The binder covers a surface made of helix, neighbouring strands and the C-terminal tail of its target, an HTH asnC-type domain-containing protein from Candidatus Thorarchaeota. An 85-residue minibinder, it meets this surface with its third helix. All structures and binding effects described here are computed predictions, not measurements.

Target: MGSTERIDDTDLRIIEMLTKNARRSLREIGAIVKLSPSSVRNRMERLVDEGVIKRYTLELDHRKLGYEAQVVVLIISRPGDSYEIYQKLSKYNEISEILRTTGPASFICKVRVKDIPQLAKFITGELEKLEGVERIETMFILPQDE

Starting binder: MKISKAEKEELERLLAQFKELIEKFASNPDLSEEEIEKYAKEVEELFSQIKKVAKKHGEKYLAIAKQYRFKFYLLILRKLEKLKQ

Structure prediction before any mutation:
């Protein structure tokens, strides 16, 4: 069954090149992996269609966009409420990433705010009021290169 | 370049003052709205000074100050809610 060997070495090379620079041309990629531009396009389209490439996006320096803080929020919830809480968390624009975990925290969320007073209001007015949430801990992310 | 010794010492002094101001605020249960506003002005002024000194180098100190500033605003919200009761 050919359908179960979806990702070959050429696909991995294309992914690697796009990971380093998603603006690489089909011609440039093709020259390196020794395929025509149309063959590269077909492989990229399949990778998108099959969900290997979920979407093209941007890596941003949010401090330069005026966000005052990026924080990690740990949410400890009662057992049995995890799915309903996850669905509610996924609707907040302030939350850029949600990890459901098996550890002491039920969720680890990355939260981005332009304004620290807004963060305080978000924690107390939204997250702490979610049914099943027992405790919330907020950690400010330190710069890695200092 | 790395943070200078003078900048580091100033940031440590400012951050110590900042932490102390917020801790004094936290320990006082009987503040009026006017007194809360007075603390907010002082906290914001100190934060502005920390931000200015940490602008190029000192983001570690700024992150710590942001954490304390966040704690301050949580306390404000809780104290204001008690006053409305």
């Amino acid at each position: 069954m050919g359908s179960t060997e979806r990702i070959d070495d050429t696909d991995l090379r294309i992914i690697e090149m796009l990971t380093k620079n998603a603006r690489r041309s089909l011609r440039e990629i093709g020259a390196i992996v020794k395929l025509s531009p149309s063959s590269v396009r077909n492989r990229m389209e399949r990778l998108v269609d099959e969900g290997v490439i979920k979407r093209y996006t941007l890596e941003l320096d949010h401090r330069k966009l005026g966000y005052e803080a990026q924080v990690v929020v740990l949410i400890i919830s009662r057992p049995g409420d995890s799915y309903e809480i996850y669905q509610k968390l996924s609707k907040y624009n302030e939350i850029s990433e949600i990890l459901r975990t098996t550890g002491p925290a039920s969720f680890i969320c990355k939260v981005r705010v332009k304004d620290i007073p807004q963060l305080a209001k978000f924690i107390t007015g939204e997250l702490e009021k979610l049914e099943g949430v027992e405790r919330i801990e907020t950690m400010f992310i330190l710069p890695q290169d200092e | 370049m790395k943070i200078s010794k003078a900048e580091k010492e100033e940031l440590e002094r400012l951050l110590a003052q900042f932490k102390e101001l917020i801790e004094k605020f936290a320990s006082n249960p009987d503040l009026s709205e006017e007194e809360i506003e007075k603390y907010a002005k002082e906290v914001e002024e100190l934060f502005s000074q920390i931000k200015k000194v940490a602008k190029k180098h000192g983001e570690k100190y700024l992150a710590i100050a942001k954490q304390y500033r966040f704690k301050f605003y949580l306390l404000i919200l809780r104290k204001l809610e008690k006053l409305k009761q």

Mutations are always in the binder. Each variant is built on and compared with the baseline, the best design up to that point.

## Variant 1: position 63

Ala63, which only grazes the target's Phe140, Ile141 and Leu142, changes to Thr. Predicted affinity improves. Thr63 rests against the target's Leu142, probably because its slightly larger side chain closes a small gap. It joins the baseline.

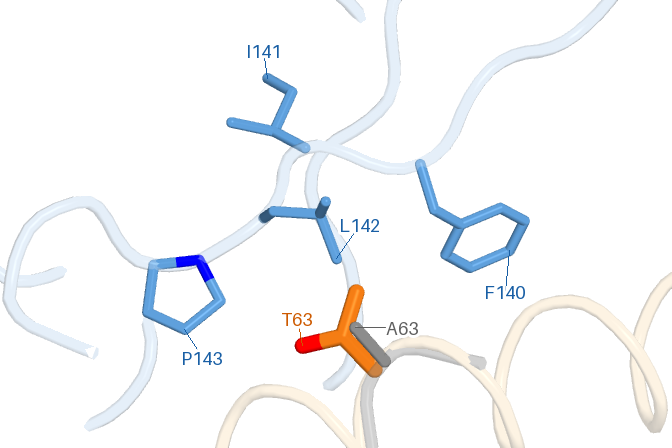
Ala63 to Thr near target residues Phe140 to Pro143, with the old side chain gray, the new one orange and the target's residues blue. The close-ups each come from a single predicted structure, whose polar contacts are dashed; the text follows the consensus of the predictions, so the two can differ.

## Variant 2: positions 59, 66 and 73

The mutations are Glu59 to Trp, Lys66 to Arg and Tyr73 to Arg. Glu59 forms a salt bridge with the target's Arg63, Lys66 touches its Phe140 and hydrogen-bonds to its Glu68 backbone, and Tyr73 lies against its Pro117. The computed verdict is strongly detrimental. The binder cannot be placed reliably, so contacts offer no explanation.

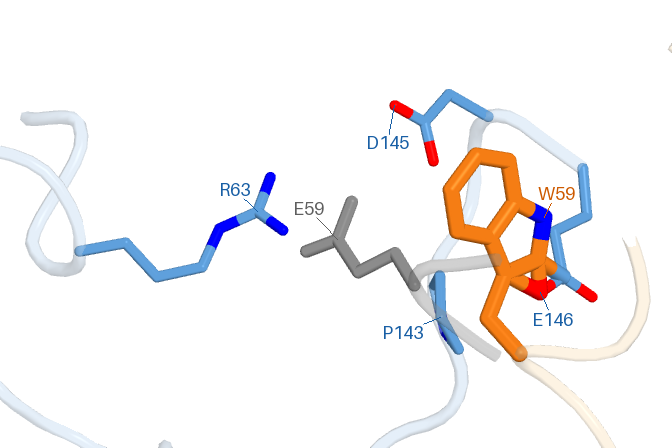
Glu59 to Trp, with the target's Arg63, Pro143, Asp145 and Glu146.

## Variant 3: positions 70 and 74

Phe70 changes to Ile and Leu74 to Phe. Phe70 sits in a largely hydrophobic patch formed by the target's Ile116, Leu119, Ala120, Ile123, Thr138 and Phe140, and Leu74 also touches that Ala120. Predicted affinity turns out much lower. No trustworthy complex emerges, and either mutation could be spoiling the fit.

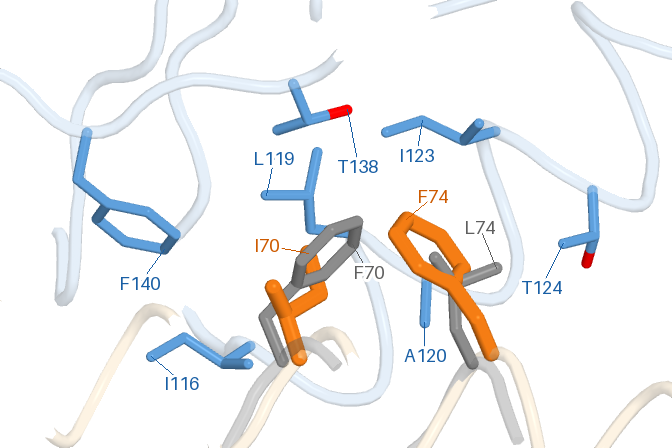
Phe70 to Ile and Leu74 to Phe, with target residues including Ile116, Ala120 and Phe140.

## Variant 4: positions 59, 66 and 70

This variant combines Glu59 to Tyr, Lys66 to Pro and Phe70 to Tyr, replacing the partners of the target's Arg63, Glu68 backbone and hydrophobic patch, respectively. In silico, affinity falls far below the baseline. Tyr70 still covers the patch and Pro66 touches the target's Phe140, but Tyr59 finds no lasting partner, and the binder's Lys60 loses its backbone hydrogen bond to the target's Glu146. Proline may also distort the helix.

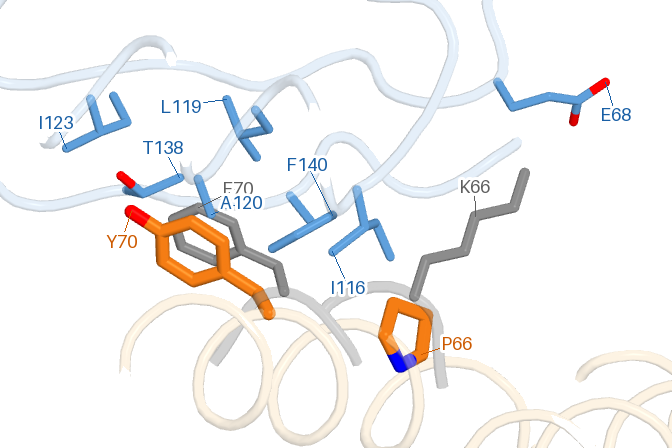
Phe70 to Tyr and Lys66 to Pro, with target residues including Glu68, Thr138 and Phe140.

## Variant 5: positions 66 and 77

Lys66, which contacts the target's Glu68 and Phe140, changes to Ile. Leu77, against the target's Ala120 and Lys121, changes to Val. The binder's modelled hold is much weaker. Both keep their nonpolar contacts, but the hydrogen bond to Glu68 goes, and the binder's Glu59 lets go of the target's Arg63, Pro143 and Glu146. Two beta-branched residues, which helices tend to disfavor, may unsettle helix 3.

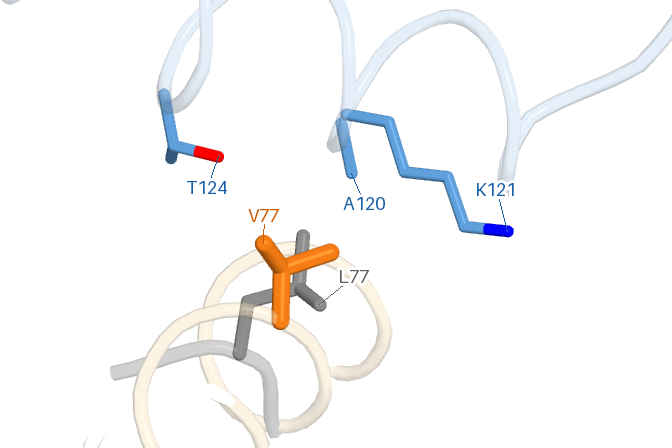
Leu77 to Val, with the target's Ala120, Lys121 and Thr124.

## Variant 6: positions 74 and 78

The mutations are Leu74 to Lys and Arg78 to Phe. Leu74 touches the target's Ala120, and Arg78 forms a salt bridge with its Glu128. Predicted affinity is reduced. The binder sits differently, and neither new residue keeps a stable contact. Plausibly, the original arrangement suits the target better: nonpolar against alanine, positive against glutamate.

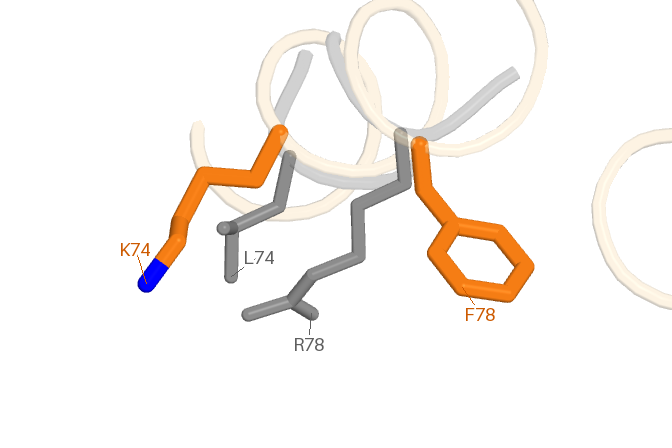
Leu74 to Lys and Arg78 to Phe, with the old binder laid onto the new pose and no target residue near enough to draw.

## Variant 7: position 70

Phe70, the occupant of the target's hydrophobic patch, changes to Val. The computed effect is severely detrimental, and no reliable binding mode remains. Valine is probably too short to fill the site, so hydrophobicity alone seems insufficient.

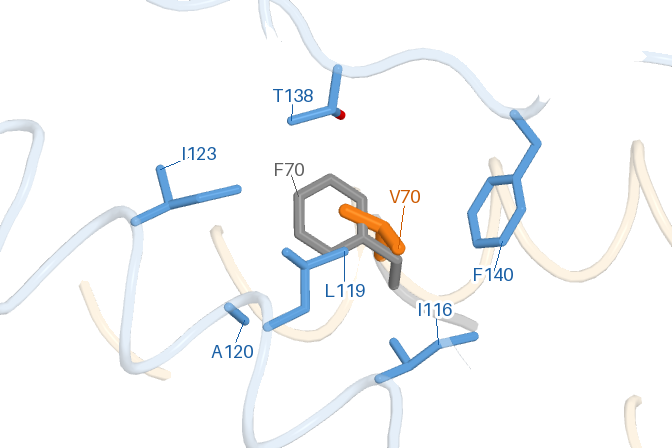
Phe70 to Val, with target residues including Leu119, Ile123 and Phe140.

## Variant 8: positions 59 and 73

Glu59 changes to Asp and Tyr73 to Leu. Glu59 pairs with the target's Arg63 and hydrogen-bonds through backbone to its Glu146, but lies near the like charges of that residue and Asp145. Tyr73 touches the target's Pro117. Modelled affinity comes out lower. Asp59 keeps the salt bridge and avoids the like charges, while Leu73 adds the target's Ile116. The lost hydrogen bond, and a lost contact between the binder's Leu77 and the target's Lys121, may outweigh these gains.

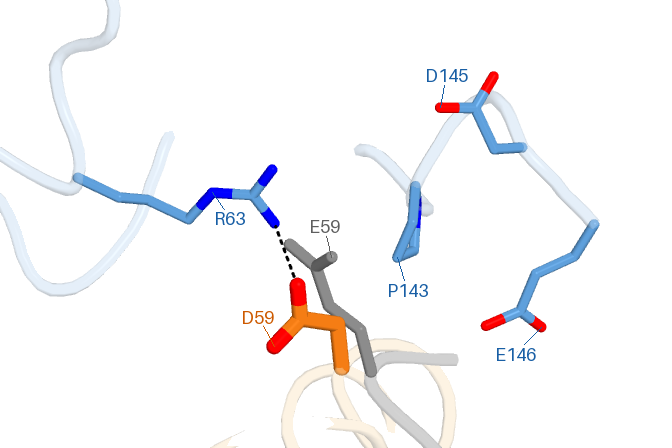
Glu59 to Asp, with the target's Arg63, Pro143, Asp145 and Glu146.

## Variant 9: positions 67, 70 and 74

Here the mutations are Gln67 to His, Phe70 to Val and Leu74 to Trp. The old residues touch the target's Phe140, hydrophobic patch and Ala120, respectively. In silico, affinity declines steeply, with no dependable placement of the binder. Val70 does this by itself in variant 7, and the other mutations do not compensate.

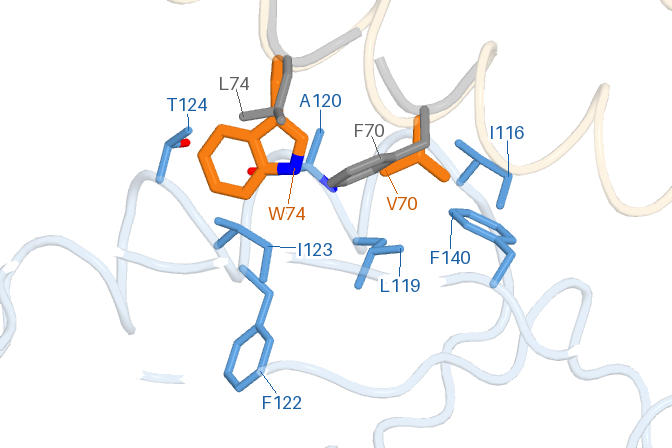
Phe70 to Val and Leu74 to Trp, laid onto the earlier pose, with target residues including Ala120, Ile123 and Phe140.

## Variant 10: positions 59 and 66

Glu59, lying between the target's Arg63 and its acidic tail, changes to Arg. Lys66, which contacts the target's Glu68 and Phe140, changes to Gln. The predicted hold is stronger. Arg59 forms salt bridges with the target's Asp145 and Glu146 and keeps the backbone hydrogen bond, though it now shares the charge of the nearby Arg63. Gln66 trades its hydrogen bond for contact with the target's Ile116. Matching the tail's charge is a likely benefit, but the two effects cannot be separated. Both mutations are carried forward.

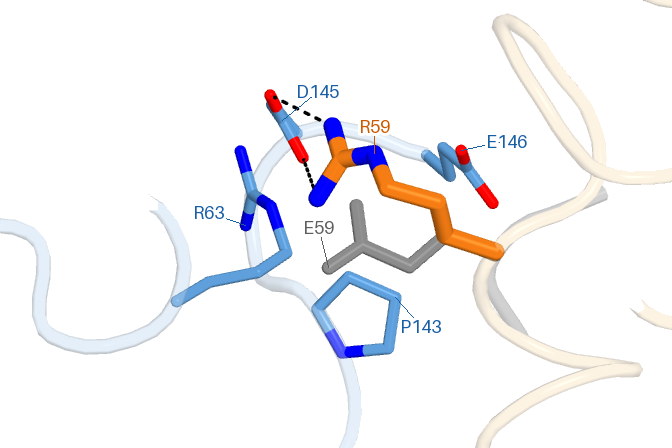
Glu59 to Arg, with the target's Arg63, Pro143, Asp145 and Glu146.

## Variant 11: positions 41, 66 and 69

The mutations are Lys41 to Glu, Gln66 to Leu and Arg69 to Tyr. Lys41, in helix 2, has no regular target partner. Gln66 touches the target's Ile116 and Phe140, and Arg69 touches that Ile116 and pairs with the target's Glu68. Predicted affinity drops. Leu66 and Tyr69 keep the nonpolar contacts, and the binder's Lys51 takes over the salt bridge. However, its Phe70 leaves the target's Ile123 and its Leu77 leaves Ala120 and Lys121, suggesting a less favorable seating of the helix.

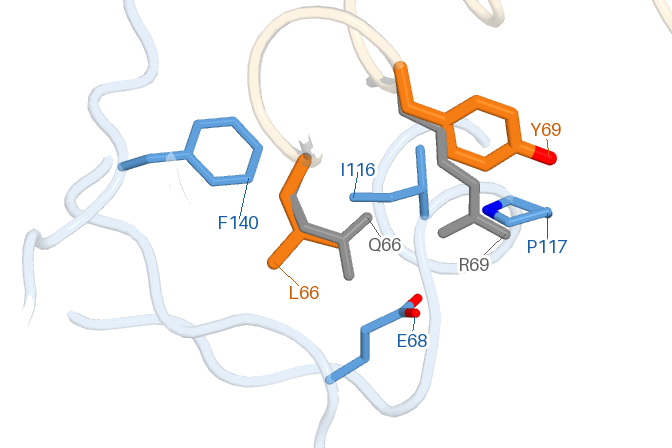
Gln66 to Leu and Arg69 to Tyr, with the target's Glu68, Ile116, Pro117 and Phe140.

## Variant 12: position 60

Lys60, linked to the target's Glu146 by a backbone hydrogen bond, changes to Leu. The computed effect is inconsequential, and the baseline stands. Leu60 keeps that bond and adds contact with the target's Leu142 and Pro143, but the binder's Arg59 loses its salt bridge to Glu146. Gain and loss may cancel.

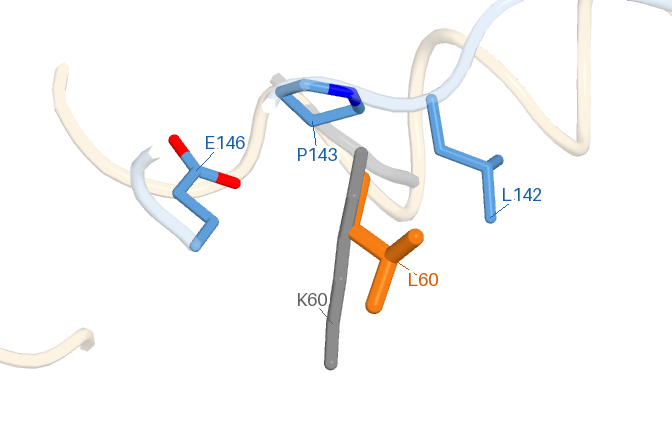
Lys60 to Leu, with the target's Leu142, Pro143 and Glu146.

## Variant 13: position 63

Thr63, resting against the target's Leu142, changes to Lys. Modelled affinity turns out lower. Lys63 touches the target's Pro143 instead, and a long, charged side chain probably fits this nonpolar spot less snugly.

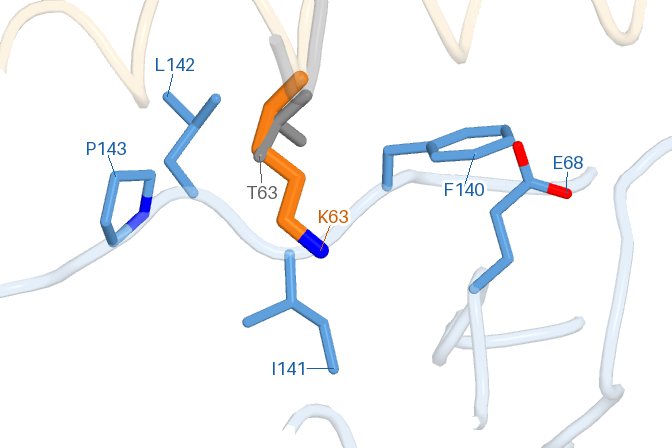
Thr63 to Lys, with the target's Glu68 and Phe140 to Pro143.

## Variant 14: positions 63 and 73

Thr63 changes to Phe and Tyr73 to Met. They touch the target's Leu142 and Pro117, respectively. In silico, affinity falls well short of the baseline. Phe63 reaches the target's Leu142 and Pro143, and Met73 moves to its Ile116 and Ala120. The binder's Gln67 gains a hydrogen bond, but its Gln66 leaves Ile116 and its Arg69 loses the salt bridge to the target's Glu68. The bulky ring may be shifting the helix, though Met73 could also contribute.

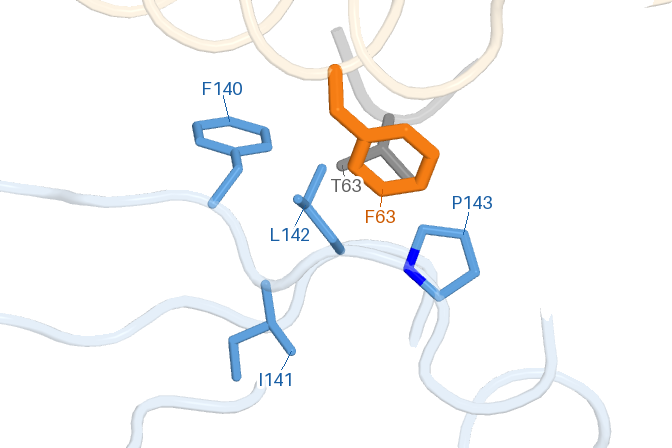
Thr63 to Phe, with target residues Phe140 to Pro143.

## Variant 15: positions 63 and 70

The mutations are Thr63 to Ser, beside the target's Leu142, and Phe70 to Tyr, in its hydrophobic patch. The modelled hold is weaker. Ser63 only skims the target, while Tyr70 keeps the patch contacts and hydrogen-bonds to the target's Thr138. That bond may not repay the loss of threonine's methyl group or the burial of a hydroxyl.

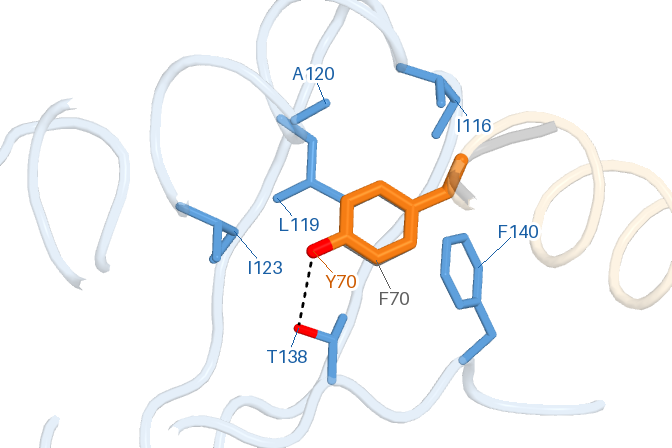
Phe70 to Tyr, with target residues including Ile123, Thr138 and Phe140.

## Variant 16: positions 60, 70 and 77

Lys60 changes to Tyr, Phe70 to Leu and Leu77 to Phe. The old residues contact the target's Glu146, its hydrophobic patch, and its Ala120 and Lys121, respectively. Predicted affinity improves. Tyr60 keeps the backbone hydrogen bond and adds the target's Leu142. Leu70 covers the patch except for Ile123, and Phe77 extends to the target's Pro117 and Thr124. The binder's Arg78 and Glu81 also reach that Thr124, and its Thr63 meets the target's Phe140. The helix seems to settle more closely, though no single mutation can be credited. All three enter the baseline.

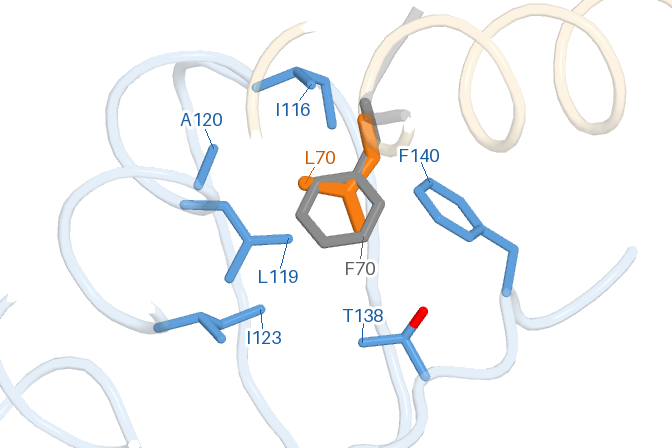
Phe70 to Leu, with target residues including Ile116, Leu119 and Phe140.

## Variant 17: positions 67 and 70

Gln67, against the target's Phe140, changes to Ala, and Leu70, in the patch, reverts to Phe. The computed verdict is strongly detrimental. Ala67 still touches Phe140 and Phe70 regains the target's Ile123, while the binder's Thr63 loses Phe140. These small differences do not explain so large a drop, particularly as earlier baselines accommodate Phe70.

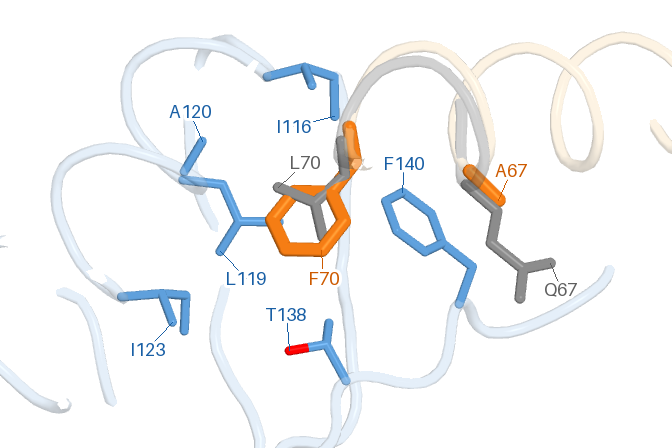
Leu70 to Phe and Gln67 to Ala, with target residues including Ile123 and Phe140.

## Variant 18: position 70

Leu70, which touches the target's Ile116, Leu119, Ala120, Thr138 and Phe140, changes to Lys. Predicted affinity comes out far lower, and the binder has no credible placement. Burying a charge among these mostly nonpolar residues is probably too costly.

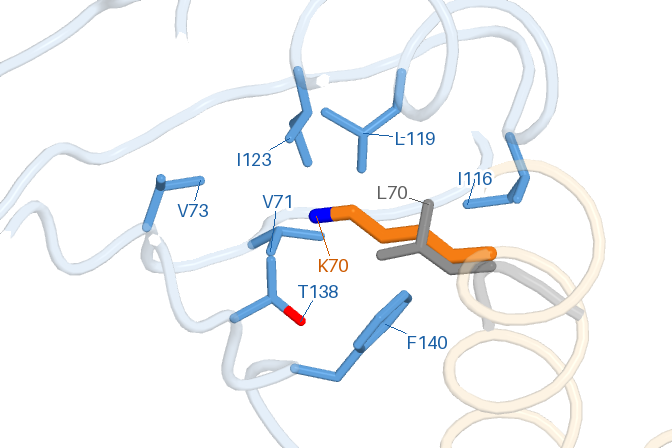
Leu70 to Lys, laid onto the earlier pose, with target residues including Val71, Val73, Leu119 and Phe140.

## Variant 19: position 57

His57, a loop residue that just brushes the target's Glu146, changes to Ala. In silico, affinity is on par with the baseline, which is retained. Ala57 is equally marginal, suggesting that this side chain contributes little.

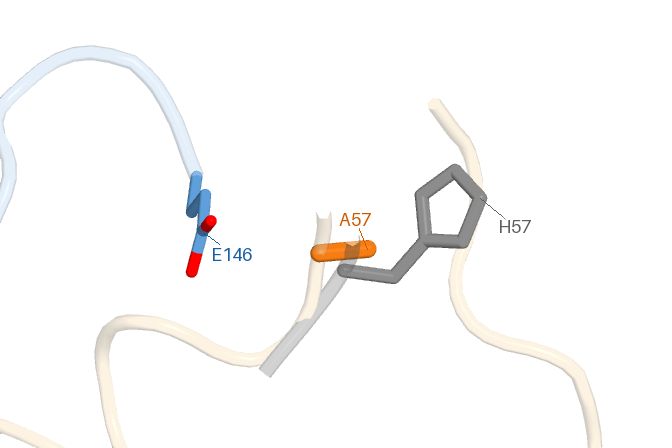
His57 to Ala, with the target's Glu146.

## The best design

Variant 16 is the best overall and is predicted to bind far better than the starting design. It carries Glu59 to Arg, Lys60 to Tyr, Ala63 to Thr, Lys66 to Gln, Phe70 to Leu and Leu77 to Phe, and its interface is modelled with confidence.

Sequence: MKISKAEKEELERLLAQFKELIEKFASNPDLSEEEIEKYAKEVEELFSQIKKVAKKHGRYYLTIAQQYRLKFYLLIFRKLEKLKQ

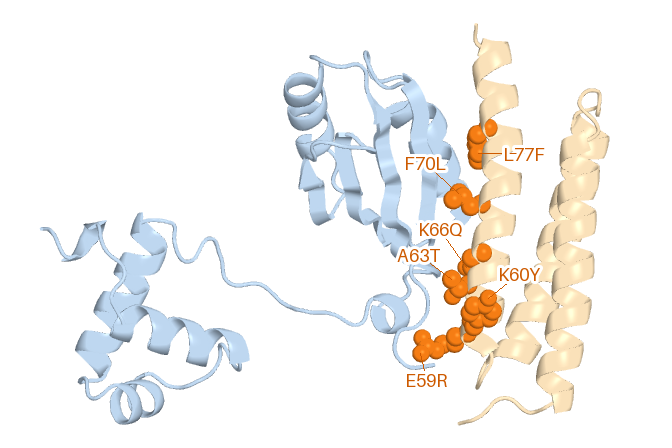
The whole final complex, with the target pale blue, the binder pale orange and side chains that differ from the start as orange spheres.

## What the target wants

The predictions favor a helix anchored by binder position 70 in the hydrophobic patch around the target's Ile116, Leu119, Ala120 and Phe140. Leu or Phe serves there, depending on the other residues. The binder's Tyr73, Leu74 and Phe77 extend the nonpolar cover along the target's helix, and its Gln66 and Gln67 lie against the target's Phe140.

Toward the target's tail, the predictions favor a compact Thr at binder position 63, against Leu142. The best design also has Tyr60 on that leucine and Arg59 facing the target's Asp145 and Glu146, although neither is tested alone. Complementary charges line the edges, with the binder's Arg69, Arg78 and Glu81 pairing with the target's Glu68, Glu128 and Lys129, respectively.

The clearest things to avoid, by prediction, are Val or Lys at binder position 70 and Lys at 63. Ile or Tyr at 70, Ser or Phe at 63, Pro at 66, and replacements at 67, 69, 73, 74 and 78 also fare poorly, but only in combinations, so their individual costs remain uncertain.